Student: The target is an aminoglycoside phosphotransferase family protein from Pseudomonadota: MERWRLLRDGELLTTHSSWILPVRQGDMPAMLKVARIPDEEAGYRLLTWWDGQGAARVFASAAGALLMERASGAGDLAQIAWSGQDDEACRILCDTAARLHAPRSGPPPDLHPLQEWFQPLFRLAAEHAALAPAASVARQLLAAPREVCPLHGDLHHENVLDFGDRGWLAIDPHGLLGERTFDYANIFTGSPQNSDKIVRLGFPGIRKGRTFPSSSLRLCR

The starting minibinder is: MRFSGFSVSSLLSIYKRAFGLWGLLSDDDDDDDDLDFEERRRRDKEYSPFIKPLHQLLMFSFLLL

Predicted complex (target, then binder):
């Protein structure tokens, strides 16, 4: 806090992974994010590397702490989706993914391979036969990527915010590296995970009135 | 080797089985005495380290099918 000469400008938000505090550096509004868990550094490196192109700007970074641009707009992408404009919200998310994946000068930072992201699934599948086919699907997908790039890893309606004049921008990447298509996975699930709705969350509820994912893949390229 | 050899119906069957297991594991692990309601909900939503990748895998596989 004192190293960056910050003044508190709002209430502390506590999540599992972070403390998040609205602050000001002089008159400049910003968000201070402090990690509560290890391994947040890849996300910080990726957000810094994106350099405000499709994502929030990073003003400063240190081990376990990030000072970033504050969203100033009143728009809420999740509410847009739930108020009957899901197609518009999906377009915004797909456009954001495309901007984040666009070619950039300079090498990307060190990021977590997508294989690491799936390790909890692989470990649990070793103990439960019901998961073995899903683990096999994951291993096959990971073995043959079509286009490897830096991935947000958590791109959904709550992680793309209205930055006013700067438009819709991503926040809070995990900092993964792998098949480009992976970043579209959260766009089409609708709501957060809900284990009691597994069959509906799979396809029928989300896909009614829409073409099969291959058409959506074409749209999001 | 390209991702192939799966149909829509086979992938749905795979995920129905996997998400069915998640339902059983979540019910068995609940303990209201250890956490208040809001903390338990927040933890379950954010700290399901295999269920989030499983949801992502479902869409990832269909987008590449």
């Amino acid at each position: 806090m004192e190293r960056w000469r910050l003044l508190r400008d709002g209430e502390l938000l506590t999540t599992h992974s972070s403390w998040i505090l609205p602050v000001r550096q002089g008159d400049m509004p910003a968000m201070l994010k402090v990690a509560r868990i290890p391994d947040e550094e890849a996300g910080y490196r990726l957000l810094t590397w994106w350099d405000g192109q499709g994502a929030a700007r990073v003003f400063a970074s240190a081990a376990g702490a990030l000072l970033m641009e504050r969203a100033s707009g009143a728009g809420d992408l999740a509410q847009i989706a739930w108020s009957g404009q899901d197609d518009e919200a999906c377009r915004i998310l797909c456009d954001t993914a495309a901007r984040l994946h666009a070619p950039r000068s300079g090498p990307p930072p060190d990021l977590h391979p997508l294989q690491e992201w799936f390790q909890p699934l692989f470990r649990l599948a070793a103990e439960h036969a019901a998961l073995a086919p899903a683990a096999s699907v994951a291993r096959q997908l990971l073995a043959a990527p079509r286009e490897v790039c830096p991935l947000h890893g958590d791109l959904h309606h709550e992680n793309v915010l209205d930055f006013g004049d700067r438009g819709w921008l991503a926040i809070d990447p995990h900092g993964l590296l792998g098949e480009r298509t992976f970043d579209y996975a959260n766009i089409f699930t609708g709501s957060p995970q809900n284990s009691d709705k597994i069959v509906r969350l799979g396809f029928p509820g989300i896909r009614k009135g829409r073409t099969f994912p291959s058409s959506s893949l074409r749209l999001c390229r | 080797m390209r991702f192939s050899g799966f149909s829509v119906s086979s992938l749905l069957s795979i995920y129905k089985r996997a998400f069915g297991l998640w339902g059983l594991l979540s019910d068995d692990d609940d303990d209201d005495d250890d956490l208040d309601f809001e903390e338990r909900r927040r933890r379950d939503k954010e700290y399901s380290p295999f269920i989030k990748p499983l949801h992502q895998l479902l869409m990832f596989s269909f987008l590449l099918l």

All structures and binding outcomes here are computed predictions, not measurements.

If p.Lys52Asn+p.Phe60Trp were the only difference, would predicted binding remain the same?

Tutor: Yes, about the same, so the start remains the incumbent. In the binder's second helix, Asn52 gives up lysine's salt bridge to target Asp154. Trp60 keeps phenylalanine's largely hydrophobic pocket, adds target Phe118 and Leu142, and hydrogen-bonds to Thr181. A loss and a gain may cancel.

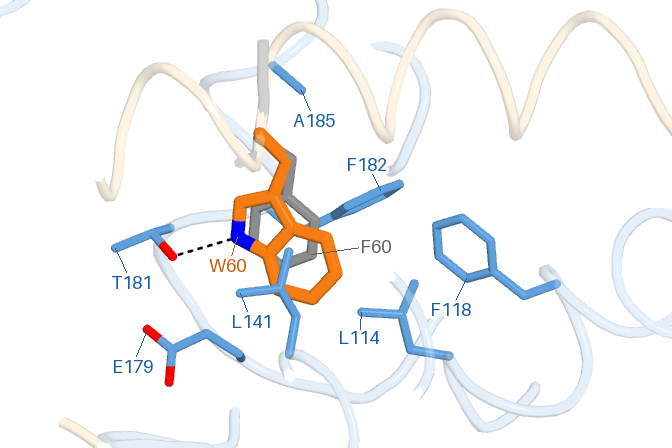
Position 60 with p.Phe60Trp near target Leu114, Phe118 and Thr181, with the old side chain gray, the new orange and target residues blue. Throughout, dashed lines are the polar contacts of just the one model drawn; a bond that most other predictions lack is treated as absent in the text.

Student: Suppose p.Tyr15Ile+p.Tyr47His+p.Leu57Trp were present. Would the model predict a poorer binder?

Tutor: Yes, far poorer, with no reliable placement. Binder Tyr15 and Tyr47 hardly engaged the target, whereas Leu57, in the second helix, nestled against target Phe118, Ala134 and Ala138. Tryptophan may be too bulky there, though it isn't tested alone.

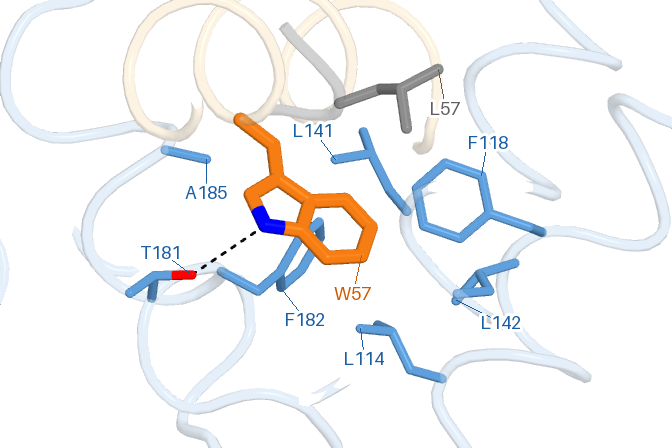
The p.Leu57Trp substitution, shown with target Phe118, Leu141 and Phe182.

Student: Quick sanity check on p.Arg2Lys+p.Pro49Glu+p.Phe60Tyr: predicted gain, loss, or wash?

Tutor: A large loss, leaving no trustworthy complex. Binder Arg2 had no lasting contact, Pro49 rested on target Pro120, and Phe60 occupied the pocket. Burying tyrosine's hydroxyl or putting a charge beside Pro120 could each be costly.

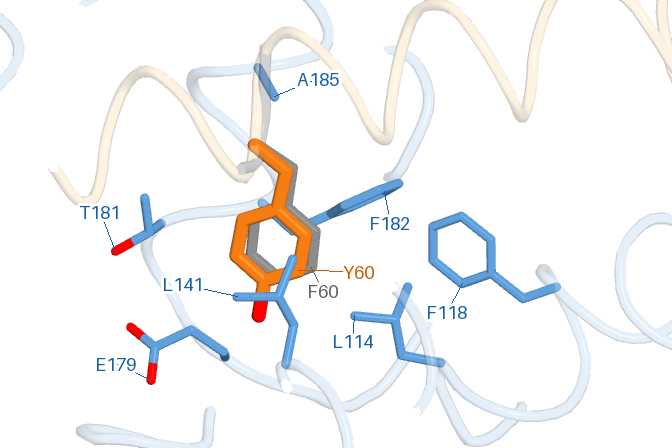
The p.Phe60Tyr substitution among target Leu114, Leu141 and Phe182.

Student: Good or bad for predicted binding: p.Leu57Gln+p.Phe62Tyr?

Tutor: Very bad; the model cannot settle on an arrangement. Both substitutions add polarity to hydrophobic contacts of the second helix: Leu57's patch, and Phe62's contact with target Phe212. Glutamine, the more drastic change, is my suspect.

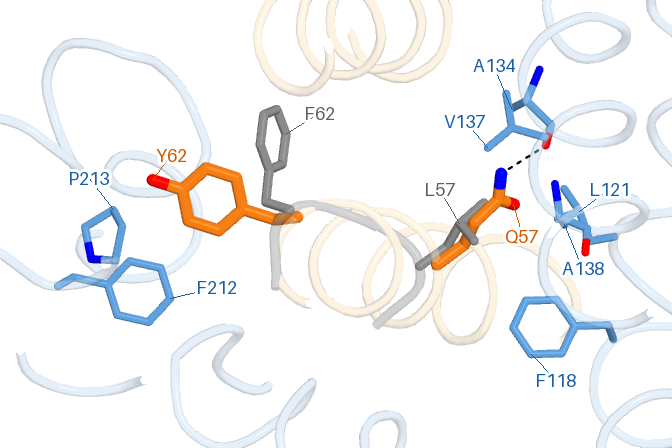
The p.Leu57Gln+p.Phe62Tyr substitutions with target Phe118, Ala134, Ala138 and Phe212.

Student: Tell me if p.Phe3Lys+p.Ile51Asn+p.Gln56Asn compromises predicted binding.

Tutor: Yes, severely, and the binder repositions. In its opening loop, Lys3 abandons phenylalanine's contacts with target Val137 and Leu141. In the second helix, the shorter Asn56 trades hydrogen bonds to target Trp117 and the Gly153 backbone for one to Asn186. Either could matter; position 51 is disengaged before and after.

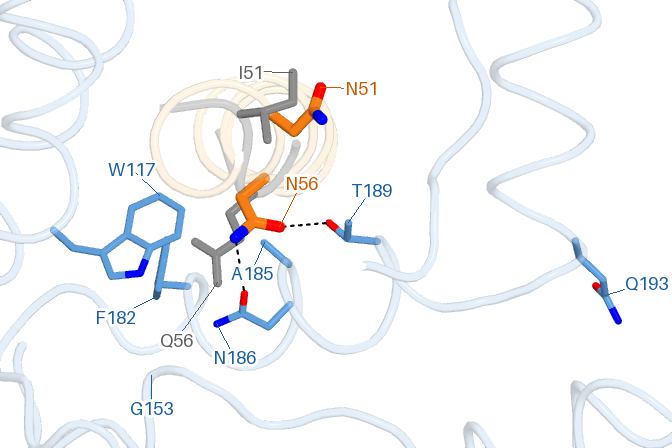
The p.Gln56Asn+p.Ile51Asn substitutions with target Trp117, Gly153 and Asn186.

Student: With p.Phe50Met+p.Phe60Trp as the only difference, would predicted binding stay the same?

Tutor: No, it would increase, making this the incumbent. Flexible Met50, in the second helix, keeps target Pro120, Leu121 and Leu124 and adds Leu131. Trp60 again fills out the pocket and hydrogen-bonds to target Thr181, now with binder Lys52 retained. The binder also moves, its Tyr47 hydrogen-bonding to target His128. Fuller packing plausibly helps, but neither substitution is isolated.

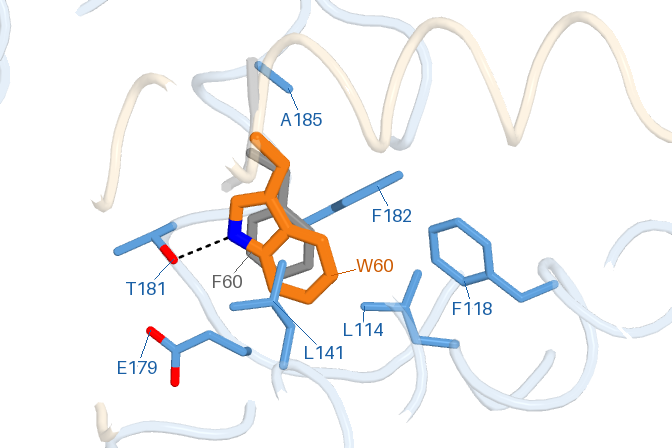
The p.Phe60Trp substitution among target Phe118, Leu141 and Thr181.

Student: Suppose we add p.Phe3Leu+p.Ala18Thr+p.Met50Ala. Is the binder expected to be poorer?

Tutor: Yes, poorer. Binder Leu3 preserves phenylalanine's contacts, and Thr18 in the first helix firms up a touch on target Leu131. But little Ala50 reaches only target Pro120, leaving the leucines that methionine covered, which is the likeliest cost.

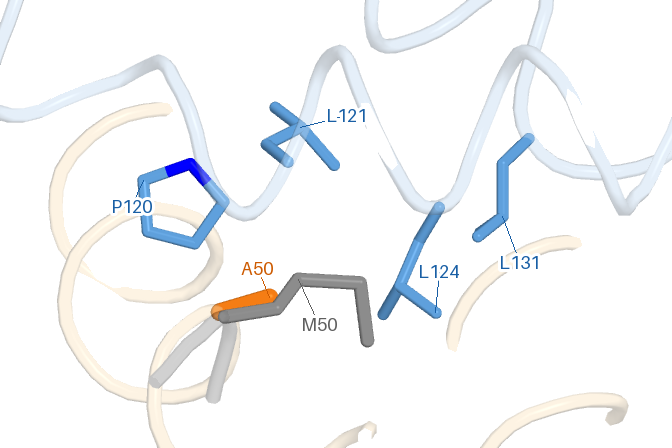
The p.Met50Ala substitution beside target Pro120, Leu121, Leu124 and Leu131.

Student: Quick check on p.Pro53Leu+p.His55Lys+p.Leu64Met: gain, loss, or wash in the prediction?

Tutor: A gain, and all are carried into the new incumbent. Leu53 adds target Leu121 to Trp117 and Phe118, and may steady the second helix by replacing proline. Position 55 moves from target Ile206 to Val199. Met64 extends beyond target Thr181 to Leu141, Glu179 and Arg146, hydrogen-bonding to the last through backbone. The binder also resettles, so the credit can't be divided.

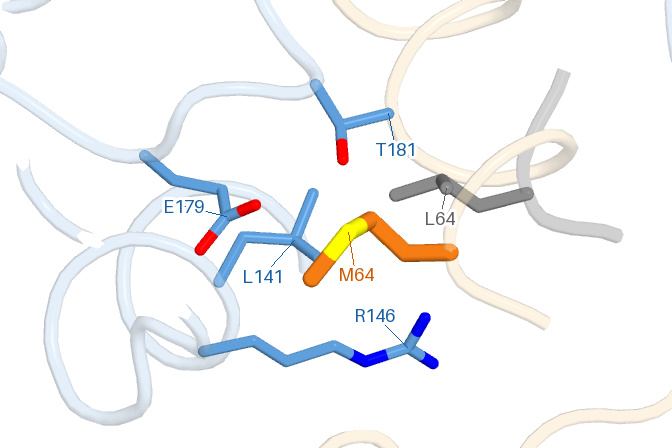
The p.Leu64Met substitution with target Leu141, Arg146, Glu179 and Thr181.

Student: Is p.Phe3Gln+p.Leu57Arg+p.Leu63Thr good or bad for modelled binding?

Tutor: Very bad, with no dependable docking. Polar side chains replace hydrophobic ones at binder Phe3, Leu57 and Leu63, which lay against target Thr181 and Tyr184. Burying arginine looks especially costly. Larger, polar and charged replacements for Leu57 have each accompanied a collapse, though never alone.

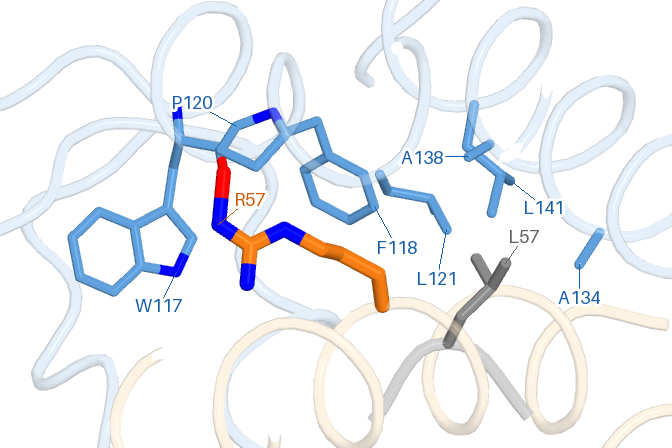
The p.Leu57Arg substitution near target Phe118, Ala134 and Ala138.

Student: Tell me whether p.Leu21Ile+p.Glu46Phe+p.Met59Tyr compromises computed binding.

Tutor: No, it is about unchanged, and the incumbent stays. Ile21, in the first helix, keeps target His128 and Leu131 and adds Ala130. Position 46 stays disengaged. Tyr59, in the second helix, retains methionine's contacts with target Ala185, Phe188, Thr189 and Ile198 and adds Asn194, suggesting room for a ring.

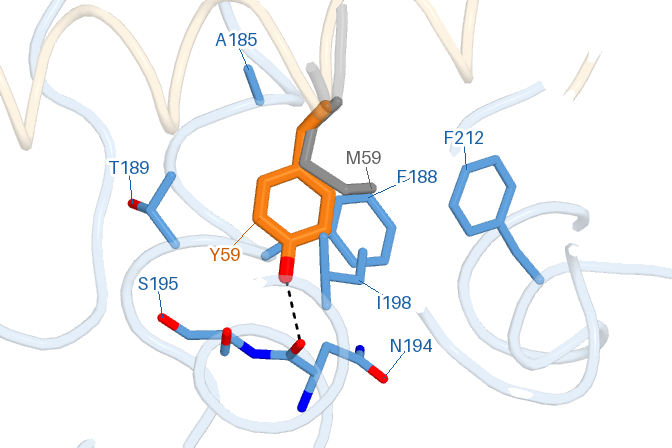
The p.Met59Tyr substitution with target Phe188, Asn194 and Ile198.

Student: If only p.Phe6Ala+p.Met59Tyr separated a design from the incumbent, would predicted binding hold steady?

Tutor: No, it would fall sharply. In the opening loop, Ala6 loses phenylalanine's hold on target Val137, and binder Ile14 leaves it too as the binder moves. Tyr59 keeps methionine's contacts and hydrogen-bonds to the target's Ser195 backbone. Since tyrosine was tolerated in the previous trial, losing Phe6 is the likelier cause.

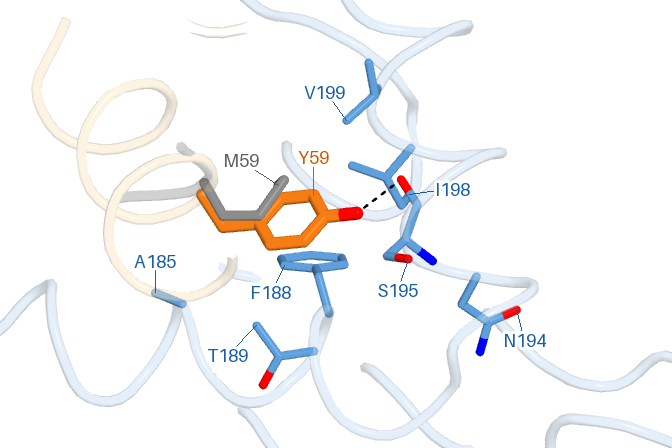
The p.Met59Tyr substitution with target Phe188, Ser195 and Ile198.

Student: Suppose p.Gly5Ala+p.Glu46Phe+p.Gln56Leu were present. Would that be a poorer binder in the model?

Tutor: Yes, much poorer. Leu56 still touches target Phe182 and Asn186 but cannot make glutamine's hydrogen bonds to Trp117 and Asn186. The binder slides, its Phe6 and Leu11 leaving target Val137. Position 5 stays disengaged, and Phe46, tolerated earlier, now meets target Leu124. Together with the asparagine variant, this suggests position 56 needs both reach and polarity.

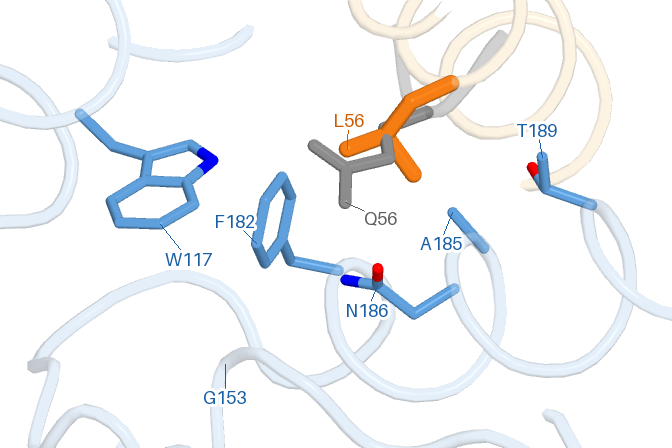
The p.Gln56Leu substitution among target Trp117, Phe182 and Asn186.

Student: Sanity check on p.Leu25Phe+p.Lys55Ser: predicted gain, loss, or wash?

Tutor: A wash, so neither is kept. In the loop after the first helix, Phe25 lies against target Leu201, Gly202 and Phe203, an area leucine only grazed. Meanwhile Ser55 lets go of target Val199, and binder Phe62 leaves target Phe212. These may offset each other.

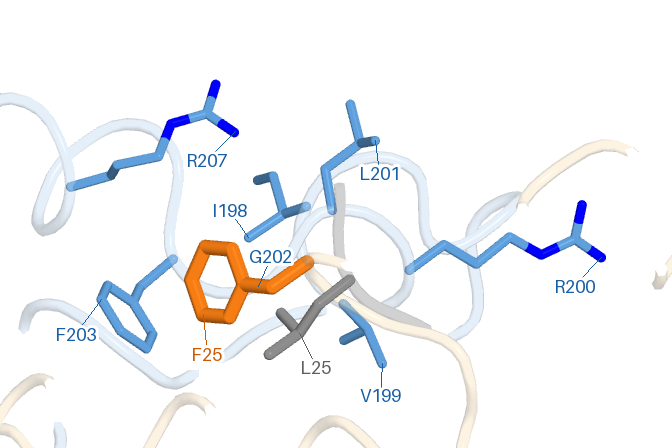
The p.Leu25Phe substitution beside target Leu201, Gly202 and Phe203.

Student: Good or bad for expected binding: p.Arg2Met+p.Ser4Asn+p.Leu65Phe?

Tutor: Bad. In the opening loop, Asn4 loses serine's backbone hydrogen bond to target Gln140, and Met2 loses arginine's faint contacts. Terminal position 65 stays free. The loop may be loosening, but the contacts explain this only partly.

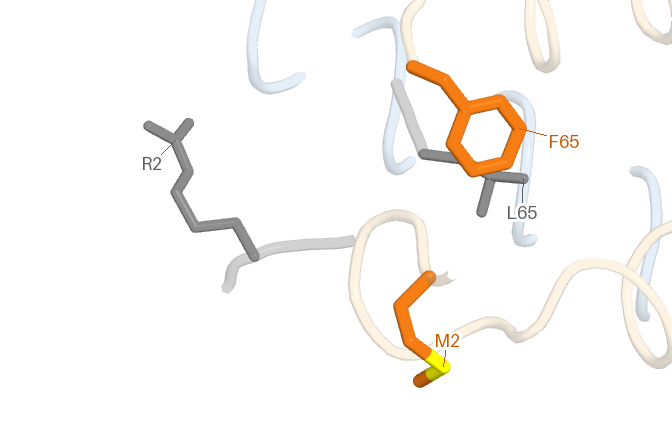
The p.Arg2Met+p.Leu65Phe substitutions, with the old binder overlaid on the new pose and no target residue near enough to draw.

Student: Tell me if p.Leu24Ser+p.Asp28Ala compromises predicted binding.

Tutor: No, it is essentially intact, and the incumbent stays. Both sit in the binder's middle loop. Ser24 gives up leucine's apparently dispensable contact with target Val199, while position 28 has no stable partner either way.

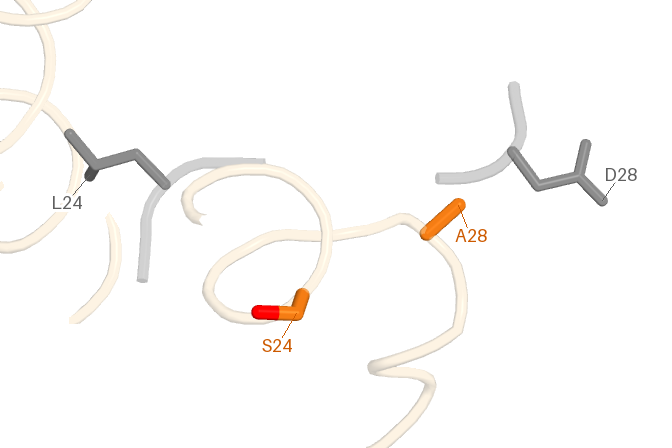
The p.Leu24Ser+p.Asp28Ala substitutions, with the old binder overlaid on the new pose and no target residue close enough to show.

Student: Which design comes out best?

Tutor: The one carrying p.Phe50Met+p.Pro53Leu+p.His55Lys+p.Phe60Trp+p.Leu64Met, predicted to bind better than the start, with a confidently modelled interface: MRFSGFSVSSLLSIYKRAFGLWGLLSDDDDDDDDLDFEERRRRDKEYSPMIKLLKQLLMWSFLML

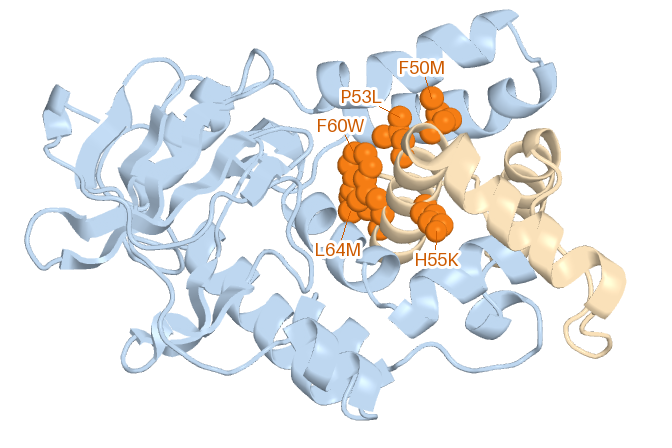
The whole final complex, with the target pale blue, the binder pale orange and side chains that differ from the start as orange spheres.

Student: What does this target want from a binder?

Tutor: Judging from combined substitutions, the predictions favor a second helix with a well-filled hydrophobic face. That means Trp60 in the pocket lined by target Leu114, Phe118, Leu141 and Phe182, leucine at 57, and sizeable nonpolar side chains at 50, 53, 63 and 64. Position 59 appears to accept methionine or tyrosine. Amid these, they favor Gln56 hydrogen-bonding to target Trp117 and Asn186, with binder Lys52 pairing with target Asp154. In the opening loop, they favor hydrophobic residues at 3 and 6 covering target Val137.

They disfavor bulk, polarity or charge at 57, a shorter or nonpolar residue at 56, and alanine at 6 or 50. Extra contacts at the margins bring no predicted gain in the combinations tried.